# Minibinder mutations against prophage minor tail protein Z

This site posed a mixed chemical problem: a binder had to cover greasy helical surfaces, satisfy the backbone hydrogen bonds of an exposed strand edge, and accommodate charged side chains around the rim. The target was prophage minor tail protein Z (GPZ) from Alphaproteobacteria, possibly a single domain of it. All structures and binding effects here were model predictions, not experimental findings.

Target sequence: MNVIIRDLDQTRIHFEAAVARLGEQTATRAFNRALNSEGNKVRTQVRRALRQQTGAKAALINRETRSIRSTFSNLIYTIEARGDYLGLSHFSPRQFAYGVRAKPWGRWQRFDSAFLVGSLANNAFVREGSARLPIRKMFGPAIPKEMVQDATRDAFEAAQPDVLAEATRQIEQLLDV

Starting 63-residue binder: MEITSEDSDEEIRKKLKEALTEFLEENFKVEVRPTYVEDDDGDDIDGVRILIEAPRIEDLEEE

Folding the sequences together gives this model.
Amino acid sequence: MNVIIRDLDQTRIHFEAAVARLGEQTATRAFNRALNSEGNKVRTQVRRALRQQTGAKAALINRETRSIRSTFSNLIYTIEARGDYLGLSHFSPRQFAYGVRAKPWGRWQRFDSAFLVGSLANNAFVREGSARLPIRKMFGPAIPKEMVQDATRDAFEAAQPDVLAEATRQIEQLLDV
Amino acid sequence: MEITSEDSDEEIRKKLKEALTEFLEENFKVEVRPTYVEDDDGDDIDGVRILIEAPRIEDLEEE
């Protein structure tokens, strides 16, 4: 049987030697533990940045984001967000004679001619013309779009060195047993 | 990396730690992938995944 070496990188050769001495199951367990420990920390920082970036409450951010833990068989930790654009009801809307004020993206903004409708979850709307109908719903951010840009993107990219340092610690702990 | 018969158990563990750590540092990746997720009404809505991946041990065995 021939082994085809695609990468003559010394790091890969040393890694293969380490795996051969430790056993595949032990190395996989170390990686899995590191991914889940570090993934949880990244998720916490992403959620924190999302709250500040969107102005949405923690309960909403937590409901619209979830983690999928790494497993022995796939070694991938996933942070998943879902959701369309959020209505202004999530951003402290207040009714005034001229329109609505709300705080999407954490900043007070004025929405002229808008009105709140309590029976529609207290969201803000505007009339499209001079008639009473049709009306158009007004929106703030969308959590999935916000998660991959601006301060939230910076947060998970900036955490990468800390993730690797913590993964190193987890592997050391397993090797020292 | 070279492990010899002169290495103590502690030196061997240190060398193994360094090899695993260095490989992880070079092969951990963070990817962002768009996705579609069903909402409570069954309609597809926009979603996104951040994937934090370690190299699979099985991927070291070439065919």

At the start, the binder's helix lay against the target's helices, and its third strand paired with the target strand running through Y77, I79 and A81. Each candidate was made from, and compared with, the parent, meaning the best design up to that point. Mutations always refer to the binder.

## K17V

K17, on the binder's helix, lay against target E172 and L175 and formed a salt bridge with E172. In the computational screen, K17V was predicted to strengthen binding, and it became the parent. Valine gave up the salt bridge but touched target I171 and E172, while binder E25 and F28 picked up contacts with target Q160. A compact nonpolar group may have suited this spot better than a long, charged one.

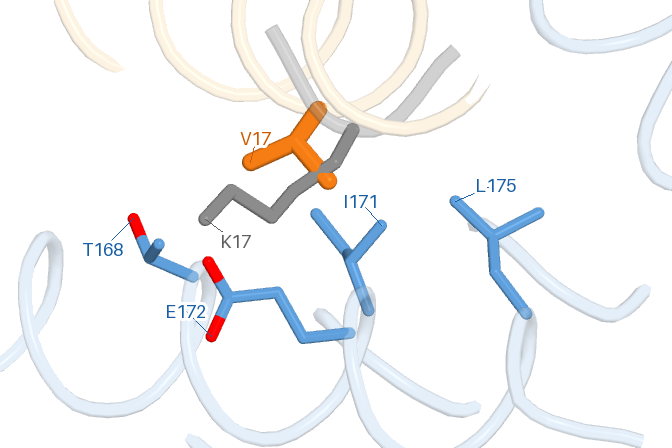
K17V with target T168, I171, E172 and L175; in the close-ups, the old side chain is gray, the new one orange and target residues blue. Here and below, any dashes link polar atoms that lie close in one sampled model; some don't hold up in repeat predictions, and the text doesn't count them.

## D46P

D46, on the binder's third strand, made a backbone hydrogen bond with target G83 and sat near the like charge of target D84. With D46P, predicted binding went up, and the mutation was carried forward. Proline kept the hydrogen bond and rested against D84. Relief of charge repulsion was a plausible cause, perhaps helped by a stiffer backbone.

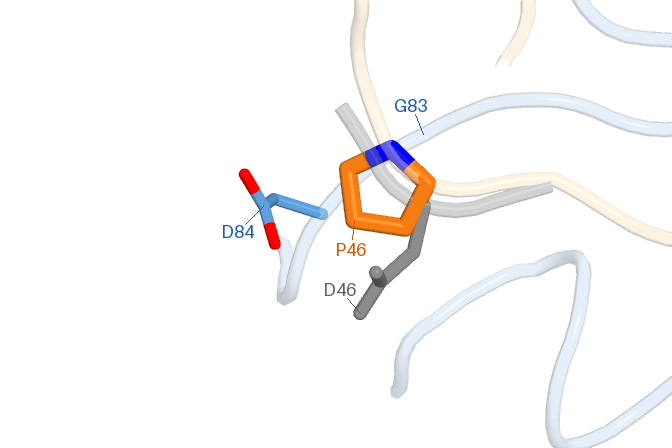
D46P with target G83 and D84.

## I12Q

I12, on the binder's helix, had no consistent contact with the target. With I12Q, affinity was expected to hold steady, so the parent stayed. Glutamine found no lasting partner either, which probably explained why its polarity mattered little.

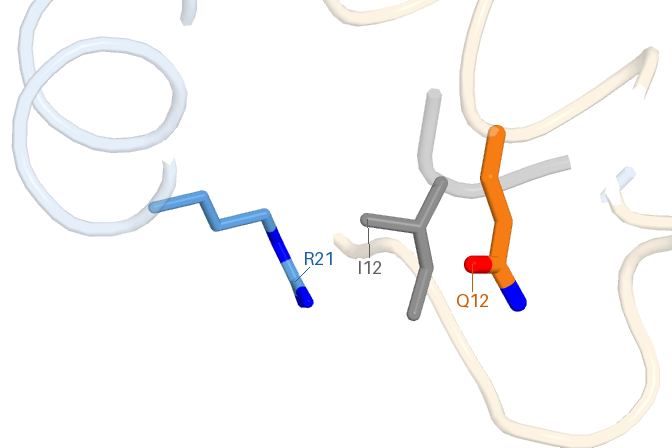
I12Q with target R21.

## E2T

E2, on the binder's first strand, only grazed target I4 and R6. The E2T candidate was modelled to bind about as strongly as the parent and was not kept. Threonine made no stable contact, suggesting that the glutamate had contributed little here.

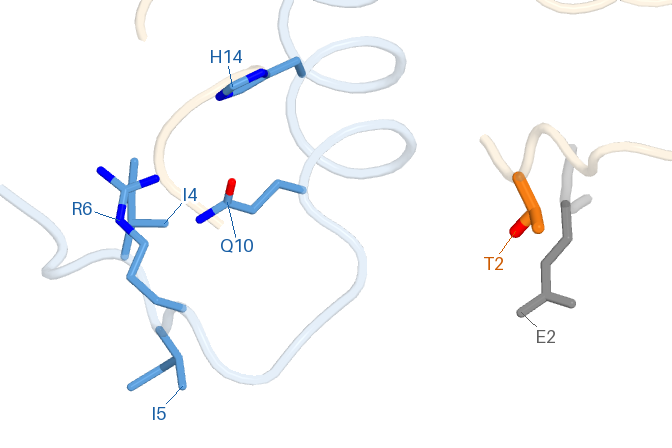
E2T with target I4, I5, R6, Q10 and H14.

## E2R

E2R reversed the charge of the same binder glutamate, with its faint contacts to target I4 and R6. The mutation appeared neutral in the predictions, and E2 stayed. Arginine also failed to engage the target. With acidic, neutral and basic residues faring alike, this side chain seemed unimportant in this parent.

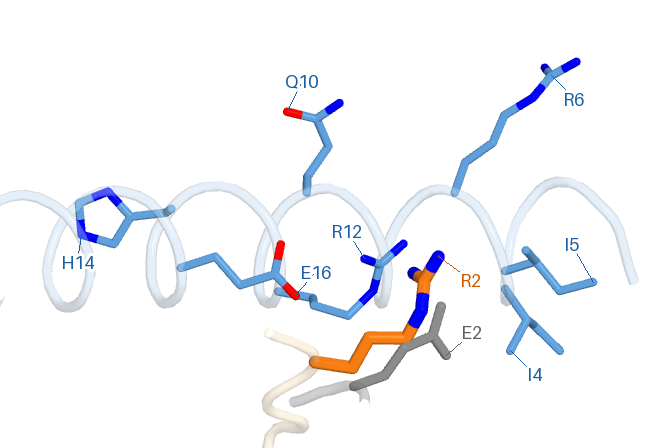
E2R with target I4, I5, R6, Q10, R12, H14 and E16.

## M1H

Binder M1 had touched target H14 in the starting design but had no persistent contact in this parent. M1H was predicted to be on par with the parent and was set aside. Histidine merely brushed target I4, probably too lightly to matter.

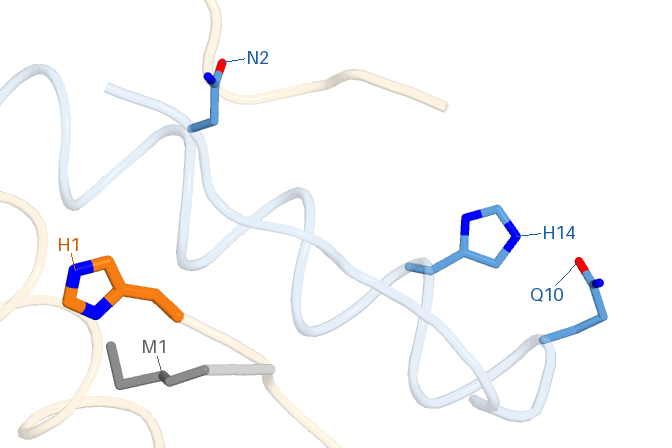
M1H with target N2, Q10 and H14.

## E62V

E62, in the binder's C-terminal tail, had no regular target contact in the parent, its initial salt bridge with target R12 having gone. The screen predicted stronger binding for E62V, which became the parent. Valine settled against target A20, and the binder's helix gained contacts: I12 with target F15, V17 with target V177 and L20 with target T26. Replacing an idle charge with a nonpolar group may have helped the tail lie against the target, though the benefit could also have come from the helix.

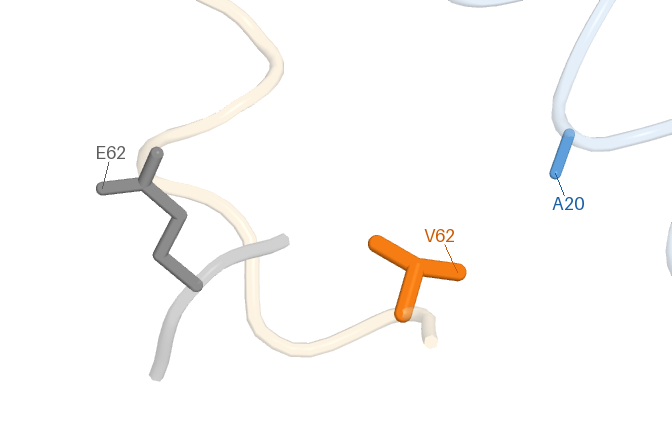
E62V with target A20, the old binder overlaid on the new pose.

## E53A

E53, on the binder's third strand, rested on target I76. With E53A, computed binding stayed put, and the parent was retained. Alanine only skimmed target L35, L75 and I76, while binder M1 and I3 gained backbone hydrogen bonds to target I4. Either the glutamate's contact was worth little or those gains offset its loss.

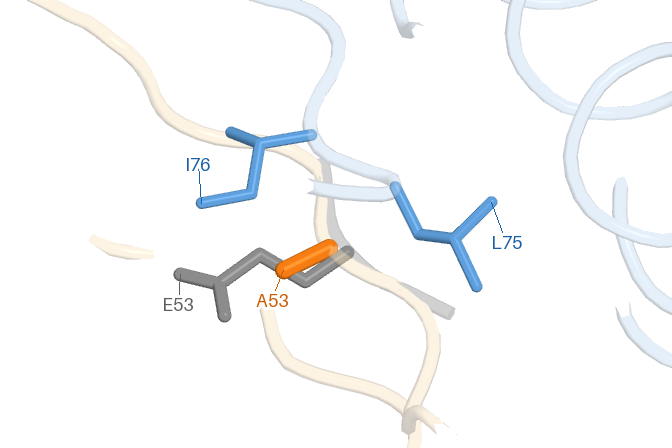
E53A with target L75 and I76.

## P55E

P55, in the loop after the binder's third strand, sat against the ring of target F31. With P55E, affinity was expected to fall, and the candidate was dropped. Glutamate held no steady contact and the pose shifted. Despite some new contacts, binder I3, I12 and R13 lost their packing against target V19, F15 and L175, respectively. Proline probably both covered the aromatic ring and shaped the loop, tasks poorly suited to a flexible, charged residue.

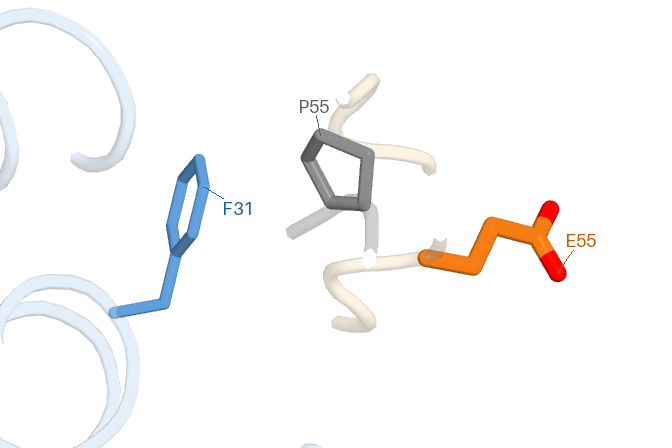
P55E with target F31.

## V17A, L24F and I57P

This candidate combined V17A and L24F on the binder's helix with I57P in its C-terminal loop. In the parent, V17 touched target I171, E172 and V177; L24 touched target F31 and L164; and I57 touched target E24 and A27. The candidate was modelled to bind more strongly, and all three mutations were carried forward.

A17 made only glancing contact with target I171, L175 and V177. F24 kept the leucine's partners and added target V163 and A167, while P57 kept the isoleucine's and added target T28 and L75. The aromatic ring may have filled the hydrophobic space between target helices more fully, and proline may have steadied the loop. Because the mutations arrived together, none could be credited individually.

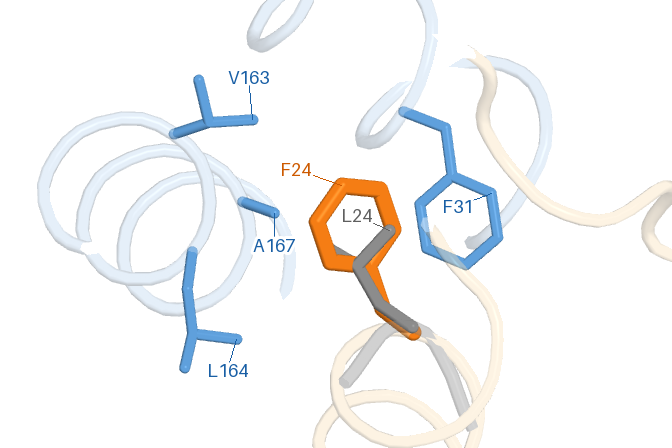
L24F with target F31, V163, L164 and A167.

## L16K

L16, on the binder's helix, nestled against target L22, G23 and L175. In the predictions, L16K appeared to compromise binding, so leucine stayed. Lysine kept only a slight touch on L175, and binder I3 lost contact with target V19, as did binder S5 and I12 with target F15. A charged side chain was probably a poor match for this nonpolar patch, where burial would cost it water without offering a countercharge.

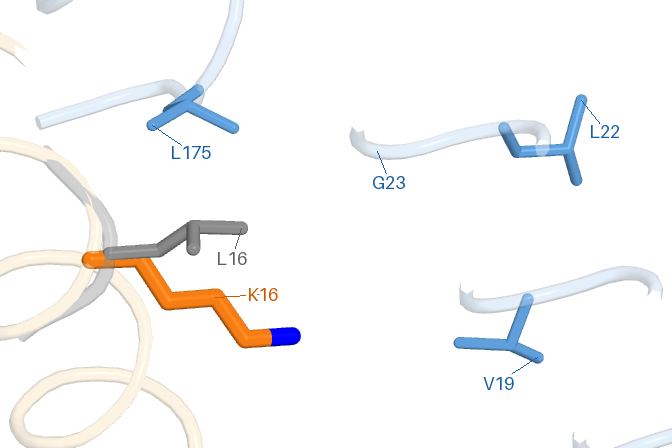
L16K with target V19, L22, G23 and L175.

## A17I

Binder A17 lay in light contact with target I171, L175 and V177. A17I was predicted to be a poorer binder than the parent and was discarded. Isoleucine made firmer contact with target I171, E172 and L175, but binder R13 lost its hydrogen bond to the L175 backbone, and binder I3 and S5 lost packing contacts. The extra bulk may have disturbed the seating of the helix. Valine had earlier outperformed lysine, so the results were consistent with a preference for small residues, although valine and alanine were never compared in isolation.

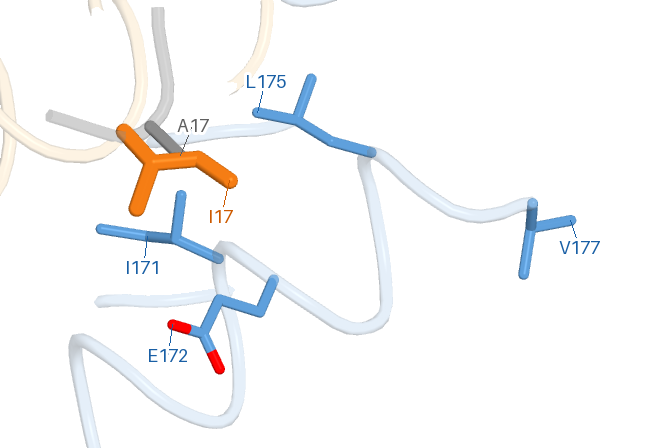
A17I with target I171, E172, L175 and V177.

## T4I

T4, on the binder's first strand, leaned on target L8. The screen predicted unchanged binding for T4I, and it was not adopted. Isoleucine only grazed target F15, so its added hydrophobicity apparently found little use.

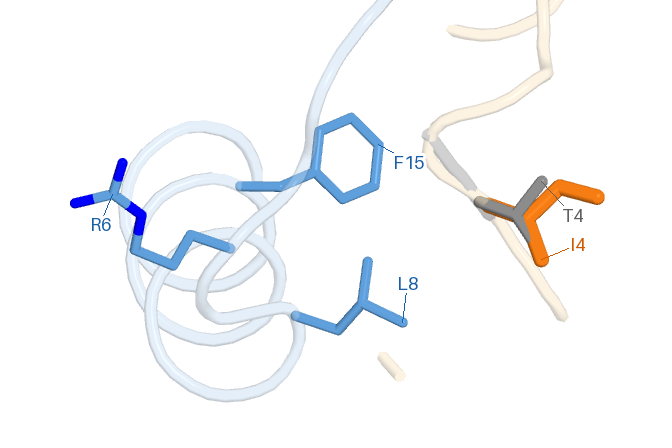
T4I with target R6, L8 and F15.

## K14Q

K14, on the binder's helix, lay against V177 at the target's C-terminus. With K14Q, modelled binding stayed level, and the parent remained. Glutamine made weaker contact with V177, suggesting that neither this packing nor the positive charge mattered much.

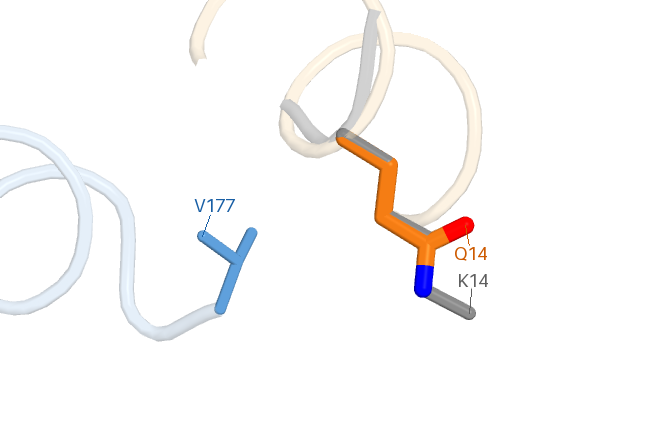
K14Q with target V177.

## L20I

L20, on the binder's helix, fitted among target G23, T26, A27 and I171. With L20I, affinity was expected to stay about the same, and leucine was retained. Isoleucine preserved those contacts and reached target F31, while binder A54 lost contact with target L35. The pocket seemed to accept either shape of an equally sized aliphatic side chain.

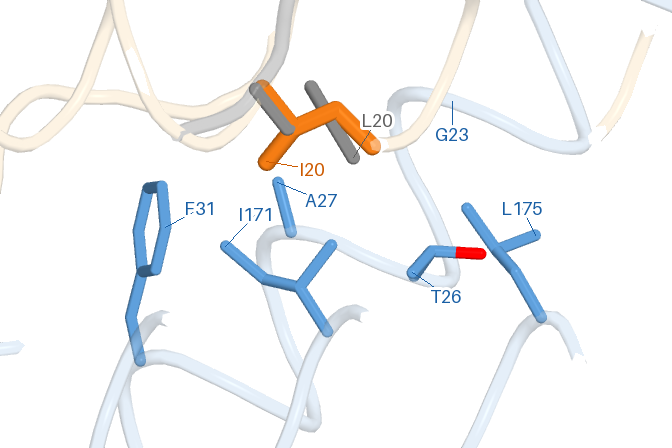
L20I with target G23, T26, A27, F31, I171 and L175.

## V30M

V30, on the binder's second strand, contacted target F156 and Q160. The V30M candidate was computed to bind as strongly as the parent and was not taken forward. Methionine kept both partners and extended to target A159. The added contact may have been too peripheral to repay the cost of ordering a flexible side chain.

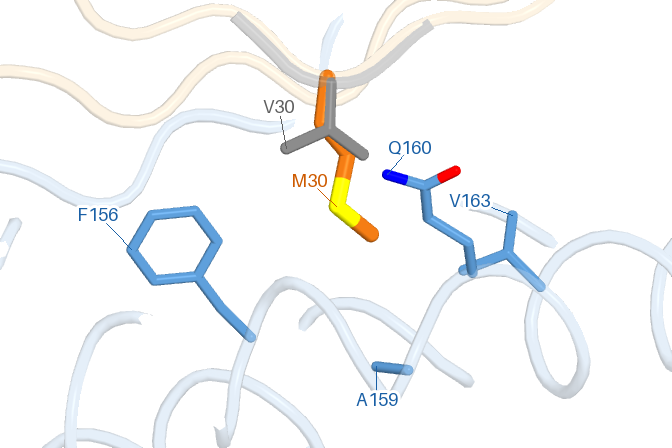
V30M with target F156, A159, Q160 and V163.

## T4S

T4S shortened the binder threonine that rested on target L8. It appeared neutral for predicted binding, leaving the parent in place. Serine, like isoleucine before it, only brushed target F15. Tolerance of both suggested that the contact with L8 was dispensable.

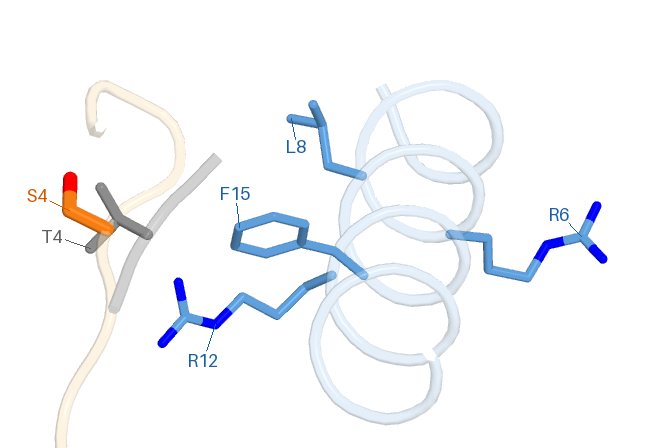
T4S with target R6, L8, R12 and F15.

## The best design

The best design was the candidate that introduced V17A, L24F and I57P. Relative to the start it carried K17A, L24F, D46P, I57P and E62V, and it was predicted to bind far better, with a confidently modelled interface.

Final sequence: MEITSEDSDEEIRKKLAEALTEFFEENFKVEVRPTYVEDDDGDDIPGVRILIEAPRPEDLEVE

In its final model, both ends of the binder made backbone hydrogen bonds with the target's N-terminal segment. Binder V62 lay against target I5 rather than A20, so the tail's exact placement remained uncertain.

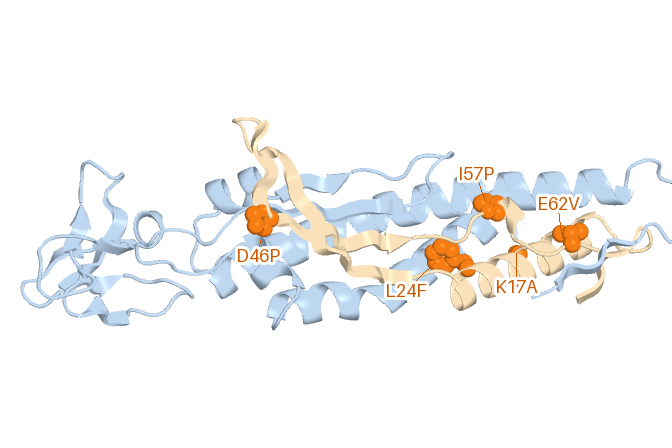
The final complex, with the target pale blue, the binder pale orange and side chains that differ from the start as orange spheres.

## What this target wanted from a binder

The predictions favored a hydrophobic core beside a paired strand. On the binder's helix, that meant leucine at 16 against target L22 and L175, leucine or isoleucine at 20, and a small nonpolar residue at 17. Around target F31, they favored proline at binder position 55 and, as part of a joint change, phenylalanine at 24 and proline at 57. Valine or methionine at binder position 30 covered target F156.

Binder V48, I50 and I52 supplied backbone pairing with target A81, I79 and Y77 as well as nonpolar packing, and binder R49 formed a salt bridge with target E80. These positions were never mutated, so their importance was inferred from the models alone. At the edges, proline was preferred to aspartate at binder position 46, near target D84, and valine to glutamate at 62. Binder positions 1, 2, 4, 12, 14 and 53 tolerated the substitutions tried.

The predictions argued against charged residues on nonpolar patches, as in L16K and P55E, against an acid beside target D84, and against extra bulk at binder position 17, even when it added local contacts.